The target is a bacterial FMN-dependent NADH:quinone oxidoreductase: MKKVLYIKANIKPEGQSRTFKVSDSFIEEYRTLNPEDEIITLDLYNEGINFLKAEDLTAVFGEKTSASRNHPILKYAYQIAEVDKIVIAAPMWNLGTPAIVKAYFDYTSVTGITFKYTANGPVGICKANKALIVSGRGGDYSSEIGSQFEMGERYLRTILAFFGVKDVKSIAVENLDVMGMDIDKIVSDSVEEAKEIAKNF

The starting design is an 82-residue minibinder: STPEEEAPWPVEPGARPALVAQLKPLAAKIRRALEHEPDNEDFQGGLGWVEHLIAHPEEAKLGDLPYIAFLEDEVAVRLAMQ

The predicted pose of the binder on its target:
């Protein structure tokens, strides 16, 4: 039995997120292919996640004890460190992720939980070695020029690598706000890509 | 294409003396933190790493810099808690 952490970050009304249409389809295909595995869904906007404040630094940078696993901030670091696979679904907002995604990673980037220092340098210590990033994008950020402005997936890949997650795939659902595009086809093509990725995830 | 396959880039040779100058005070701070927490394995590992980079700055990678910054922040907070 494997544990998959499914991190969701979008504020669209239920059923209206094109990002979640693709990522939910991935999860449902994964469940079908892996019925004994556990899916842990984390909707960031339904959590008490906020910006770190000065008083939070003693929790993040301080000594860890057995009680740390139940701390309202540190519990998220232990959760992501201990799952087998990670799926992150978030739209591109202002060239990056929604701010709550960064706040989540501010909560989870904790020495001794998600990474550590050794005499041979830093190492990521998250258990997961596979992740999928699903992002909905209004325009085209996969071209030579557009890719220079893409800062959401780039950030996520970088922070996951610091956690030791080495096999990161992505589905970018692009041109969702471009007039004249066949949006239904774009989404359905991405759903089919998600189902193919699920086969070997 | 995906950025997951980007190789770490070395610190430019011209920037290595400045990196060493930054790392020496950090090593001193870690040693002070270890006086208060002698069994802190993360600080023991961090000290060994920082001292290695001081001696061998040509081995430093750009990807090391965020970890150095995080270690410095953590040590500063732990020292302030003493």
């Amino acid at each position: 039995m494997k544990k998959v952490l499914y991190i969701k970050a979008n504020i669209k009304p239920e059923g209206q997120s094109r990002t979640f249409k693709v990522s939910d389809s991935f999860i449902e295909e994964y469940r079908t292919l892996n019925p004994e595995d556990e899916i842990i869904t984390l909707d960031l906007y339904n959590e008490g996640i906020n910006f770190l404040k000065a008083e939070d630094l003693t929790a993040v940078f301080g000594e860890k004890t057995s009680a740390s696993r139940n701390h309202p901030i540190l519990k998220y670091a232990y959760q992501i460190a201990e799952v087998d696979k990670i799926v992150i679904a978030a739209p591109m907002w202002n060239l990056g992720t929604p701010a709550i995604v960064k706040a989540y990673f501010d909560y989870t980037s904790v020495t001794g939980i998600t990474f550590k220092y050794t005499a041979n340098g830093p190492v990521g210590i998250c258990k997961a070695n596979k992740a999928l990033i699903v992002s909905g994008r209004g325009g085209d950020y996969s071209s030579e020029i557009g890719s220079q402005f893409e800062m959401g997936e780039r950030y996520l890949r970088t922070i996951l690598a610091f956690f030791g997650v080495k096999d990161v795939k992505s589905i970018a659902v692009e041109n969702l706000d471009v007039m004249g595009m066949d949006i239904d086809k774009i989404v359905s093509d991405s759903v089919e890509e998600a189902k193919e990725i699920a086969k070997n995830f | 294409s995906t950025p997951e396959e980007e190789a770490p880039w070395p610190v430019e040779p011209g920037a290595r003396p400045a990196l060493v100058a930054q790392l020496k005070p950090l090593a001193a701070k870690i040693r002070r933190a270890l006086e208060h927490e002698p069994d802190n394995e993360d600080f023991q590992g961090g000290l060994g790493w920082v001292e290695h980079l001081i001696a061998h700055p040509e081995e430093a990678k750009l990807g090391d810099l965020p970890y150095i910054a995080f270690l410095e922040d953590e040590v500063a907070v732990r020292l302030a808690m003493q």

All structures and outcomes described here are computed, and none comes from an experiment.

The site combines aromatic side chains with exposed backbone. The binder's fourth helix lies across target Phe61, Phe115, Tyr117 and Phe162, making hydrogen bonds to the backbone along the way. Beside it, the third helix meets target Thr111 and the turn running from Tyr117 to Pro122. Each candidate below makes one substitution in the current lead, the best design so far, and is compared with it.

Q: What does Glu4→Tyr do in the binder's first helix?

A: Predicted binding is essentially unchanged. Neither side chain keeps a steady hold on the target here, and the starting design remains the current lead.

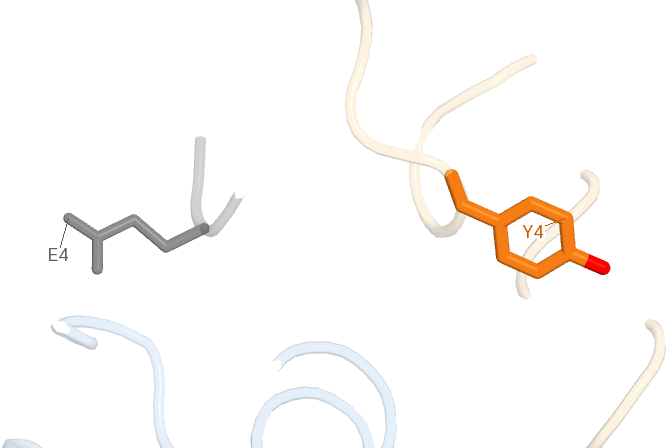
Glu4→Tyr, with the old binder laid onto the new pose, the old side chain gray and the new one orange; target residues, blue elsewhere, are too distant to appear. Dashes in these pictures mark polar contacts in a single prediction; only those that persist from model to model count as bonds in the text.

Q: How does Gly45→Val fare in the third helix?

A: This candidate is predicted to bind more weakly. Gly45 only grazes target Tyr117, Thr118 and Ala119, and with valine the binder cannot be placed reliably. A branched side chain probably crowds a spot where the helix passes close to the target.

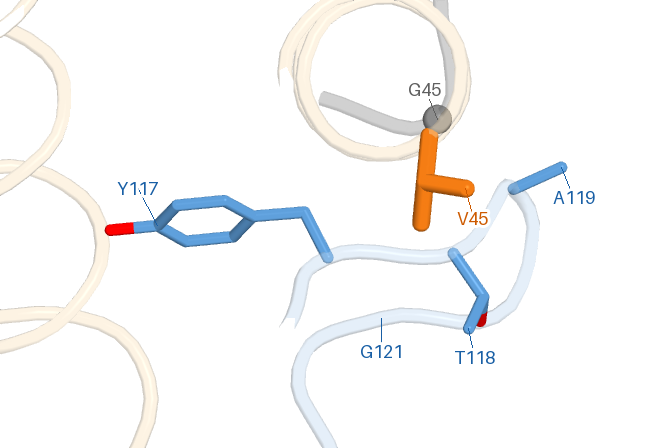
Gly45→Val, laid onto the earlier pose beside target Tyr117, Thr118, Ala119 and Gly121.

Q: What about Phe70→Arg in the fourth helix?

A: Predicted binding is improved. Phenylalanine rests against target Phe61, Ser109 and Phe115, whereas arginine keeps the Phe115 contact and hydrogen-bonds to the Ser109 backbone. That bond plausibly outweighs the losses elsewhere: binder Tyr67's bond to the target Phe162 backbone, and binder Met81's contact with target Thr58. Arg70 is carried forward.

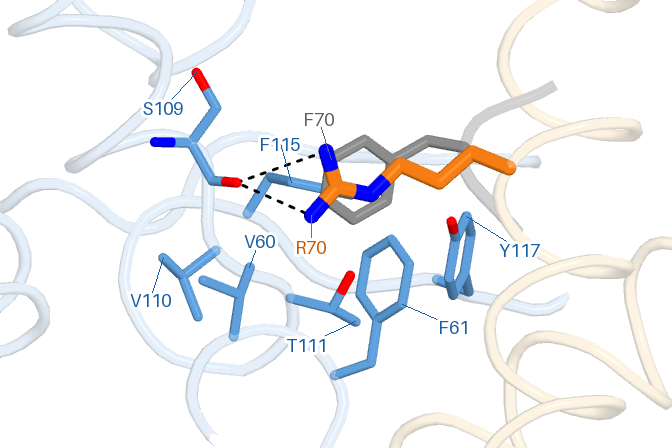
Phe70→Arg among target residues including Phe61, Ser109 and Phe115.

Q: What happens with Trp49→Gln in the third helix?

A: Predicted binding is much weaker. The tryptophan covers target Tyr117, Ala119, Gly121 and Pro122, while the glutamine candidate finds no convincing pose. A smaller, polar side chain likely cannot replace a broad ring against this turn.

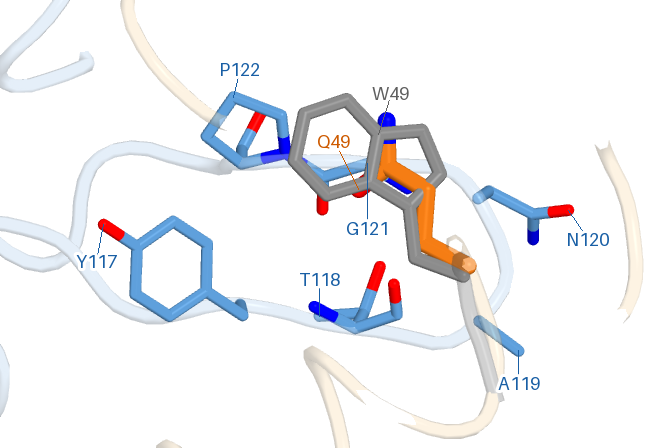
Trp49→Gln, overlaid on the earlier pose with target residues Tyr117 through Pro122.

Q: And Gly45→Tyr, one helical turn away?

A: It is predicted to destabilize the complex severely. Glycine's close approach to target Tyr117, Thr118 and Ala119 gives way to an uncertain placement of the binder. Together with the valine result, this suggests there is little room at position 45.

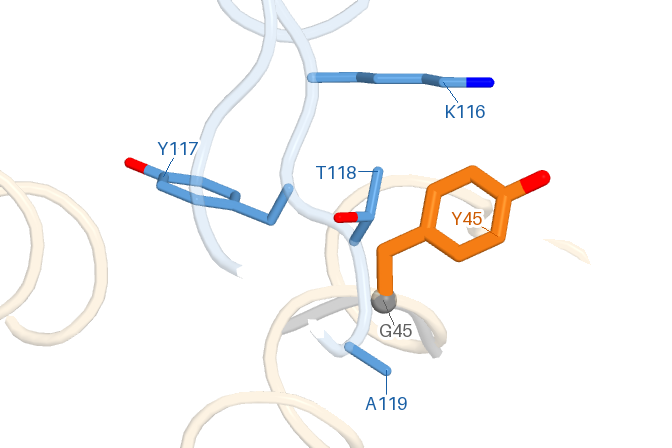
Gly45→Tyr, placed on the earlier pose near target Lys116, Tyr117, Thr118 and Ala119.

Q: How does Arg78→Ser, late in the fourth helix, compare?

A: It is far inferior by the score. Arg78 hydrogen-bonds to the backbone of target Phe61 and lies along Gly62 and Glu63. Serine is presumably too short to do either, and no dependable pose emerges.

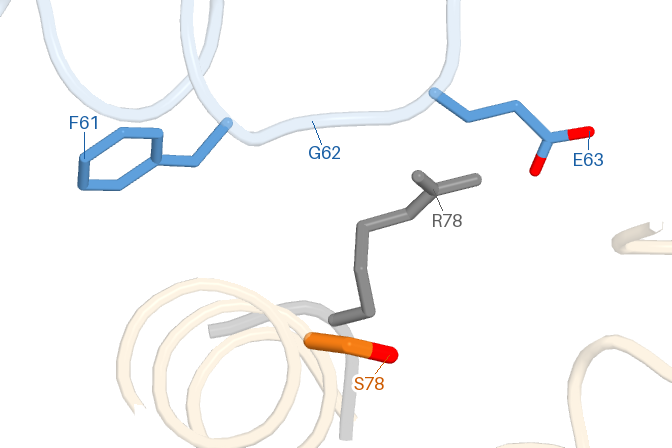
Arg78→Ser beside target Phe61, Gly62 and Glu63.

Q: What is the effect of Asp42→Thr in the third helix?

A: Predicted binding stays about the same. Threonine keeps aspartate's contact with target Thr111 and also touches Tyr117, so the negative charge seems dispensable. With no clear gain, the current lead keeps Asp42.

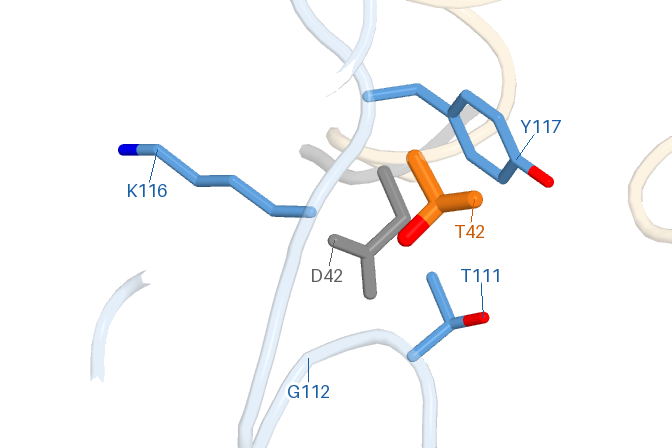
Asp42→Thr with target Thr111, Gly112, Lys116 and Tyr117.

Q: Where does Arg70→Ile leave the design?

A: Predicted binding is reduced, and the pose becomes uncertain. Isoleucine's side chain cannot reproduce arginine's hydrogen bond to the target Ser109 backbone. As with phenylalanine, a purely hydrophobic group appears to offer less here, despite the neighboring target Phe115.

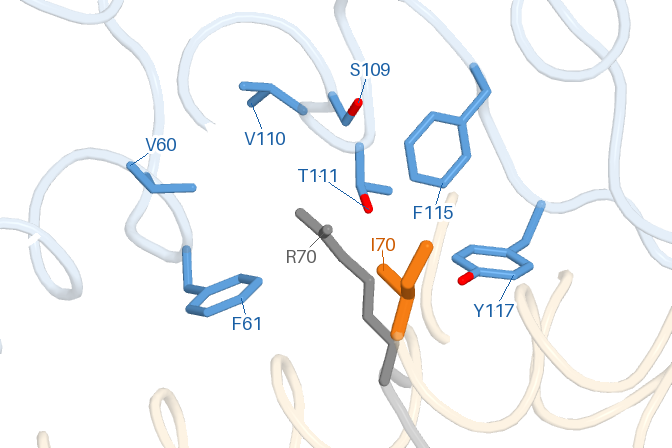
Arg70→Ile near target Phe61, Ser109, Thr111 and Phe115.

Q: What comes of Tyr67→Arg in the fourth helix?

A: The candidate is predicted to bind far more weakly. In the current lead, Tyr67 sits against target Pro122 and Phe162, and with arginine there is no trustworthy arrangement to inspect. Those nonpolar rings probably suit an aromatic partner better than a flexible, charged one.

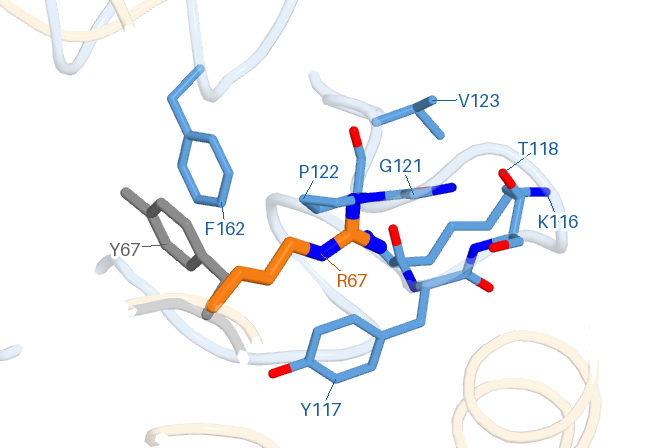
Tyr67→Arg, superimposed on the earlier pose near target Tyr117, Pro122 and Phe162.

Q: How about Glu74→Leu, further along that helix?

A: Predicted binding is about level with the current lead's. Leucine still touches target Phe61 and Thr111 but gives up glutamate's hydrogen bond to Thr111. Other contacts shift both ways, including a new bond from binder Asp42 to the target Tyr117 backbone, so gains and losses may cancel. Glu74 stays.

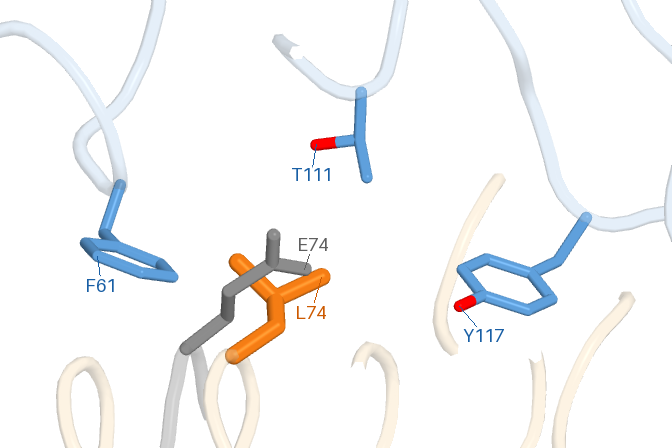
Glu74→Leu with target Phe61, Thr111 and Tyr117.

Q: What does Gly48→Ala do in the third helix?

A: It is predicted to stabilize the complex. Glycine scarcely reaches target Ala119, whereas alanine's methyl group settles against it, and binder Glu74 gains packing against target Tyr117. Filling a small gap may explain the result, perhaps helped by alanine's preference for helices. Ala48 joins Arg70 in the current lead.

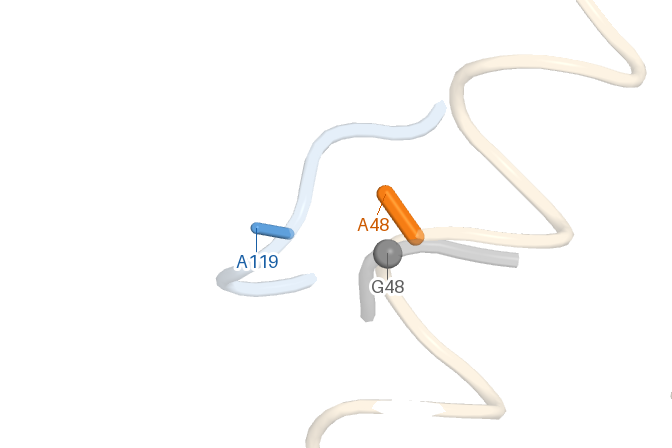
Gly48→Ala opposite target Ala119.

Q: How does Glu74→Met fare in this background?

A: Predicted binding is weaker. Glu74 now hydrogen-bonds to target Thr111 and Tyr117, while methionine touches both, and Phe61, without those bonds. Binder Arg78 also loses a bond to the target Gly62 backbone. New backbone-mediated bonds from binder Asp42 and Tyr67 to target Tyr117 apparently do not compensate.

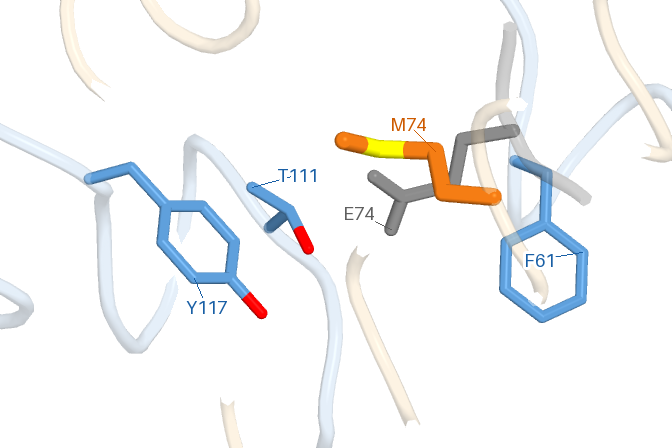
Glu74→Met beside target Phe61, Thr111 and Tyr117.

Q: What follows from Leu71→Tyr in the fourth helix?

A: This candidate is inferior by the score. Tyrosine keeps leucine's packing against target Tyr117 and adds a backbone hydrogen bond to it, and binder Pro66 and Tyr67 gain contacts too. However, binder Glu74 loses its hold on target Tyr117, and binder Asp42 leaves target Thr111. The larger ring may disturb its neighbors more than it helps.

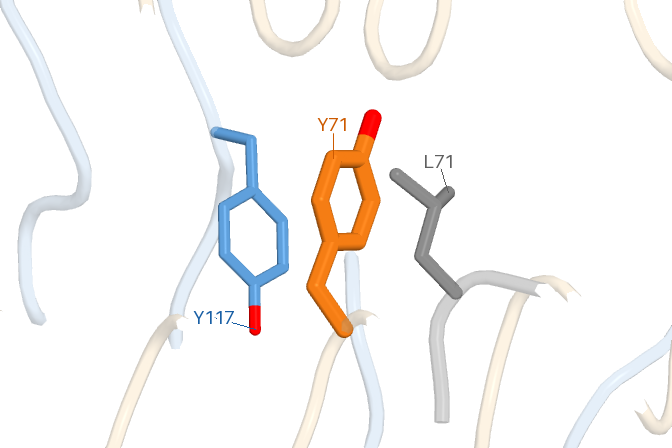
Leu71→Tyr next to target Tyr117.

Q: And Glu74→Tyr?

A: This candidate is predicted to bind more tightly and becomes the current lead. The ring lies against target Phe61 and Thr111, giving up glutamate's hydrogen bonds. Binder Asp42 and Tyr67 gain backbone-mediated bonds to target Tyr117, and at target Gly62, binder Met81 gains a contact as Arg78 loses its bond. Methionine causes much the same shifts, so they hardly explain the gain. A flat ring may simply fit beside Phe61 better than leucine or methionine does.

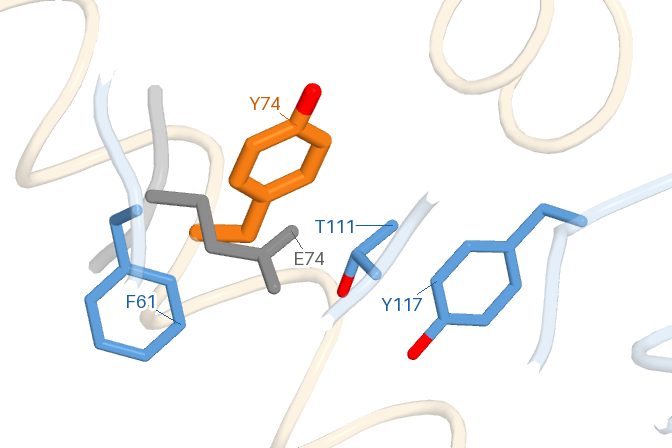
Glu74→Tyr alongside target Phe61, Thr111 and Tyr117.

Q: What happens with Pro8→Glu in the first helix?

A: Predicted binding is stronger, and Glu8 is kept. Pro8 has no lasting target contact, and glutamate only brushes target Lys166. The larger change is at binder Pro3, which now nestles against target Arg154, Arg157 and Thr158, although binder Trp49 and Arg78 lose touch with target Ala119 and Glu63, respectively. Removing a proline from the helix may let the binder's N-terminal end settle onto this additional patch.

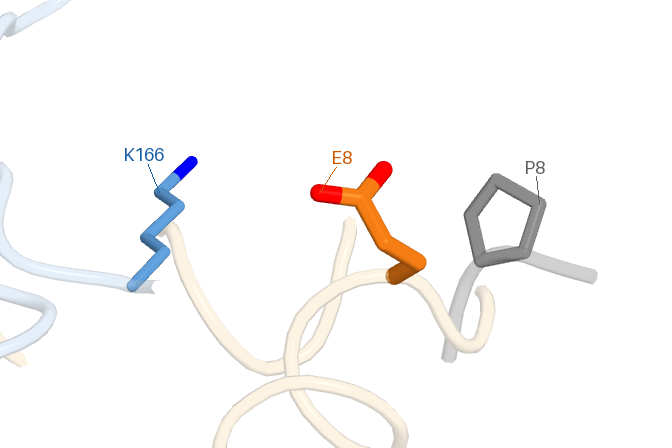
Pro8→Glu near target Lys166, with the old binder laid onto the new pose.

Q: What does the charge reversal Arg70→Glu do?

A: It is predicted to destabilize the complex. Arginine here touches target Phe61, Phe115 and Phe162 and bonds to the Ser109 backbone, while glutamate retains only the Phe115 contact. Like phenylalanine and isoleucine, it lacks a side-chain donor for a backbone carbonyl, which may be why all three trail arginine.

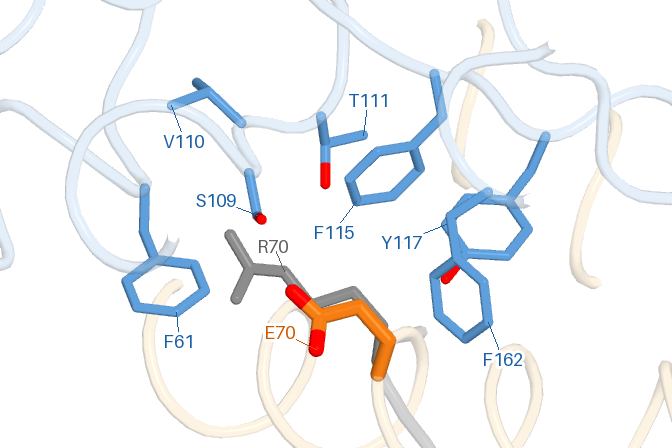
Arg70→Glu among target Phe61, Ser109, Phe115 and Phe162.

Q: How does Pro3→Ser, near the binder's N-terminus, compare?

A: Predicted binding is greatly reduced. Serine keeps none of proline's contacts with target Arg154, Arg157 and Thr158. Binder Glu4 also loses its packing against Arg157, and binder Glu6 its salt bridge to Arg154. Proline's rigid ring seems to seat this whole segment on the target helix.

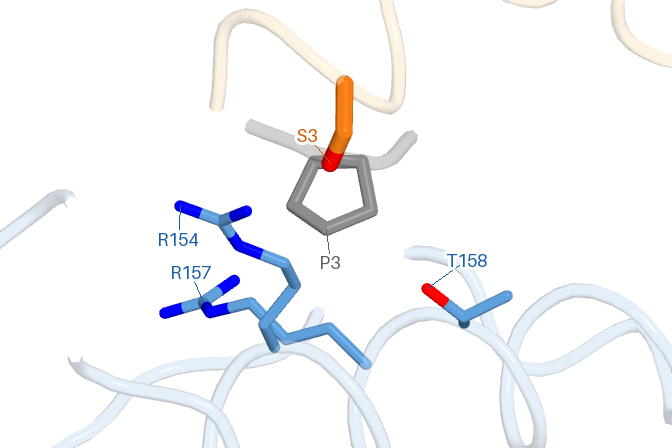
Pro3→Ser with target Arg154, Arg157 and Thr158.

The best design of the series combines Pro8→Glu, Gly48→Ala, Phe70→Arg and Glu74→Tyr. Its interface is modelled with confidence, and it is predicted to bind far more tightly than the start.

Its sequence is: STPEEEAEWPVEPGARPALVAQLKPLAAKIRRALEHEPDNEDFQGGLAWVEHLIAHPEEAKLGDLPYIARLEDYVAVRLAMQ

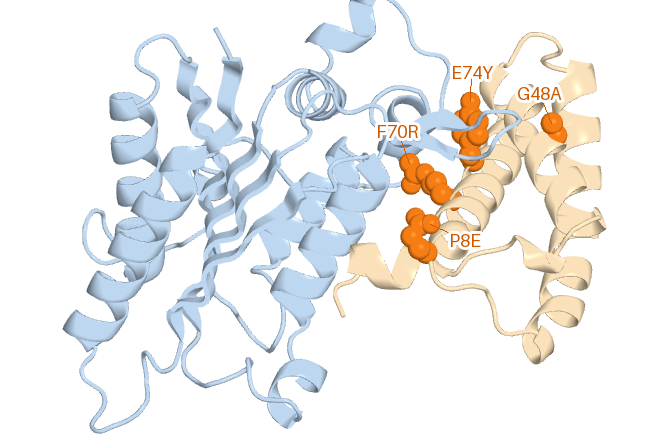
The whole final complex, with the target pale blue, the binder pale orange and the side chains that differ from the start as orange spheres.

Against this target, the predictions favor aromatic packing supported by long side chains that reach exposed backbone. On the binder, that means Trp49 over the target's Tyr117–Pro122 turn, Tyr67 against Pro122 and Phe162, and Tyr74 against Phe61 and Thr111. Binder Arg70 and Arg78 supply hydrogen bonds to the backbone of target Ser109 and Phe61, respectively. Where the third helix passes the turn, small residues are preferred: glycine at 45 and alanine at 48. In the first helix, the predictions favor glutamate over proline at 8, with Pro3 resting on the target helix while binder Glu4 and Glu6 pair with target Arg157 and Arg154.

They disfavor bulk at binder position 45, tyrosine in place of Leu71, methionine at 74, and flexible polar replacements for the rings at 49 and 67. They also argue against giving up Pro3 or either backbone-binding arginine. Even among the target's phenylalanines, position 70 is predicted to do best with a side chain that both packs and donates a hydrogen bond.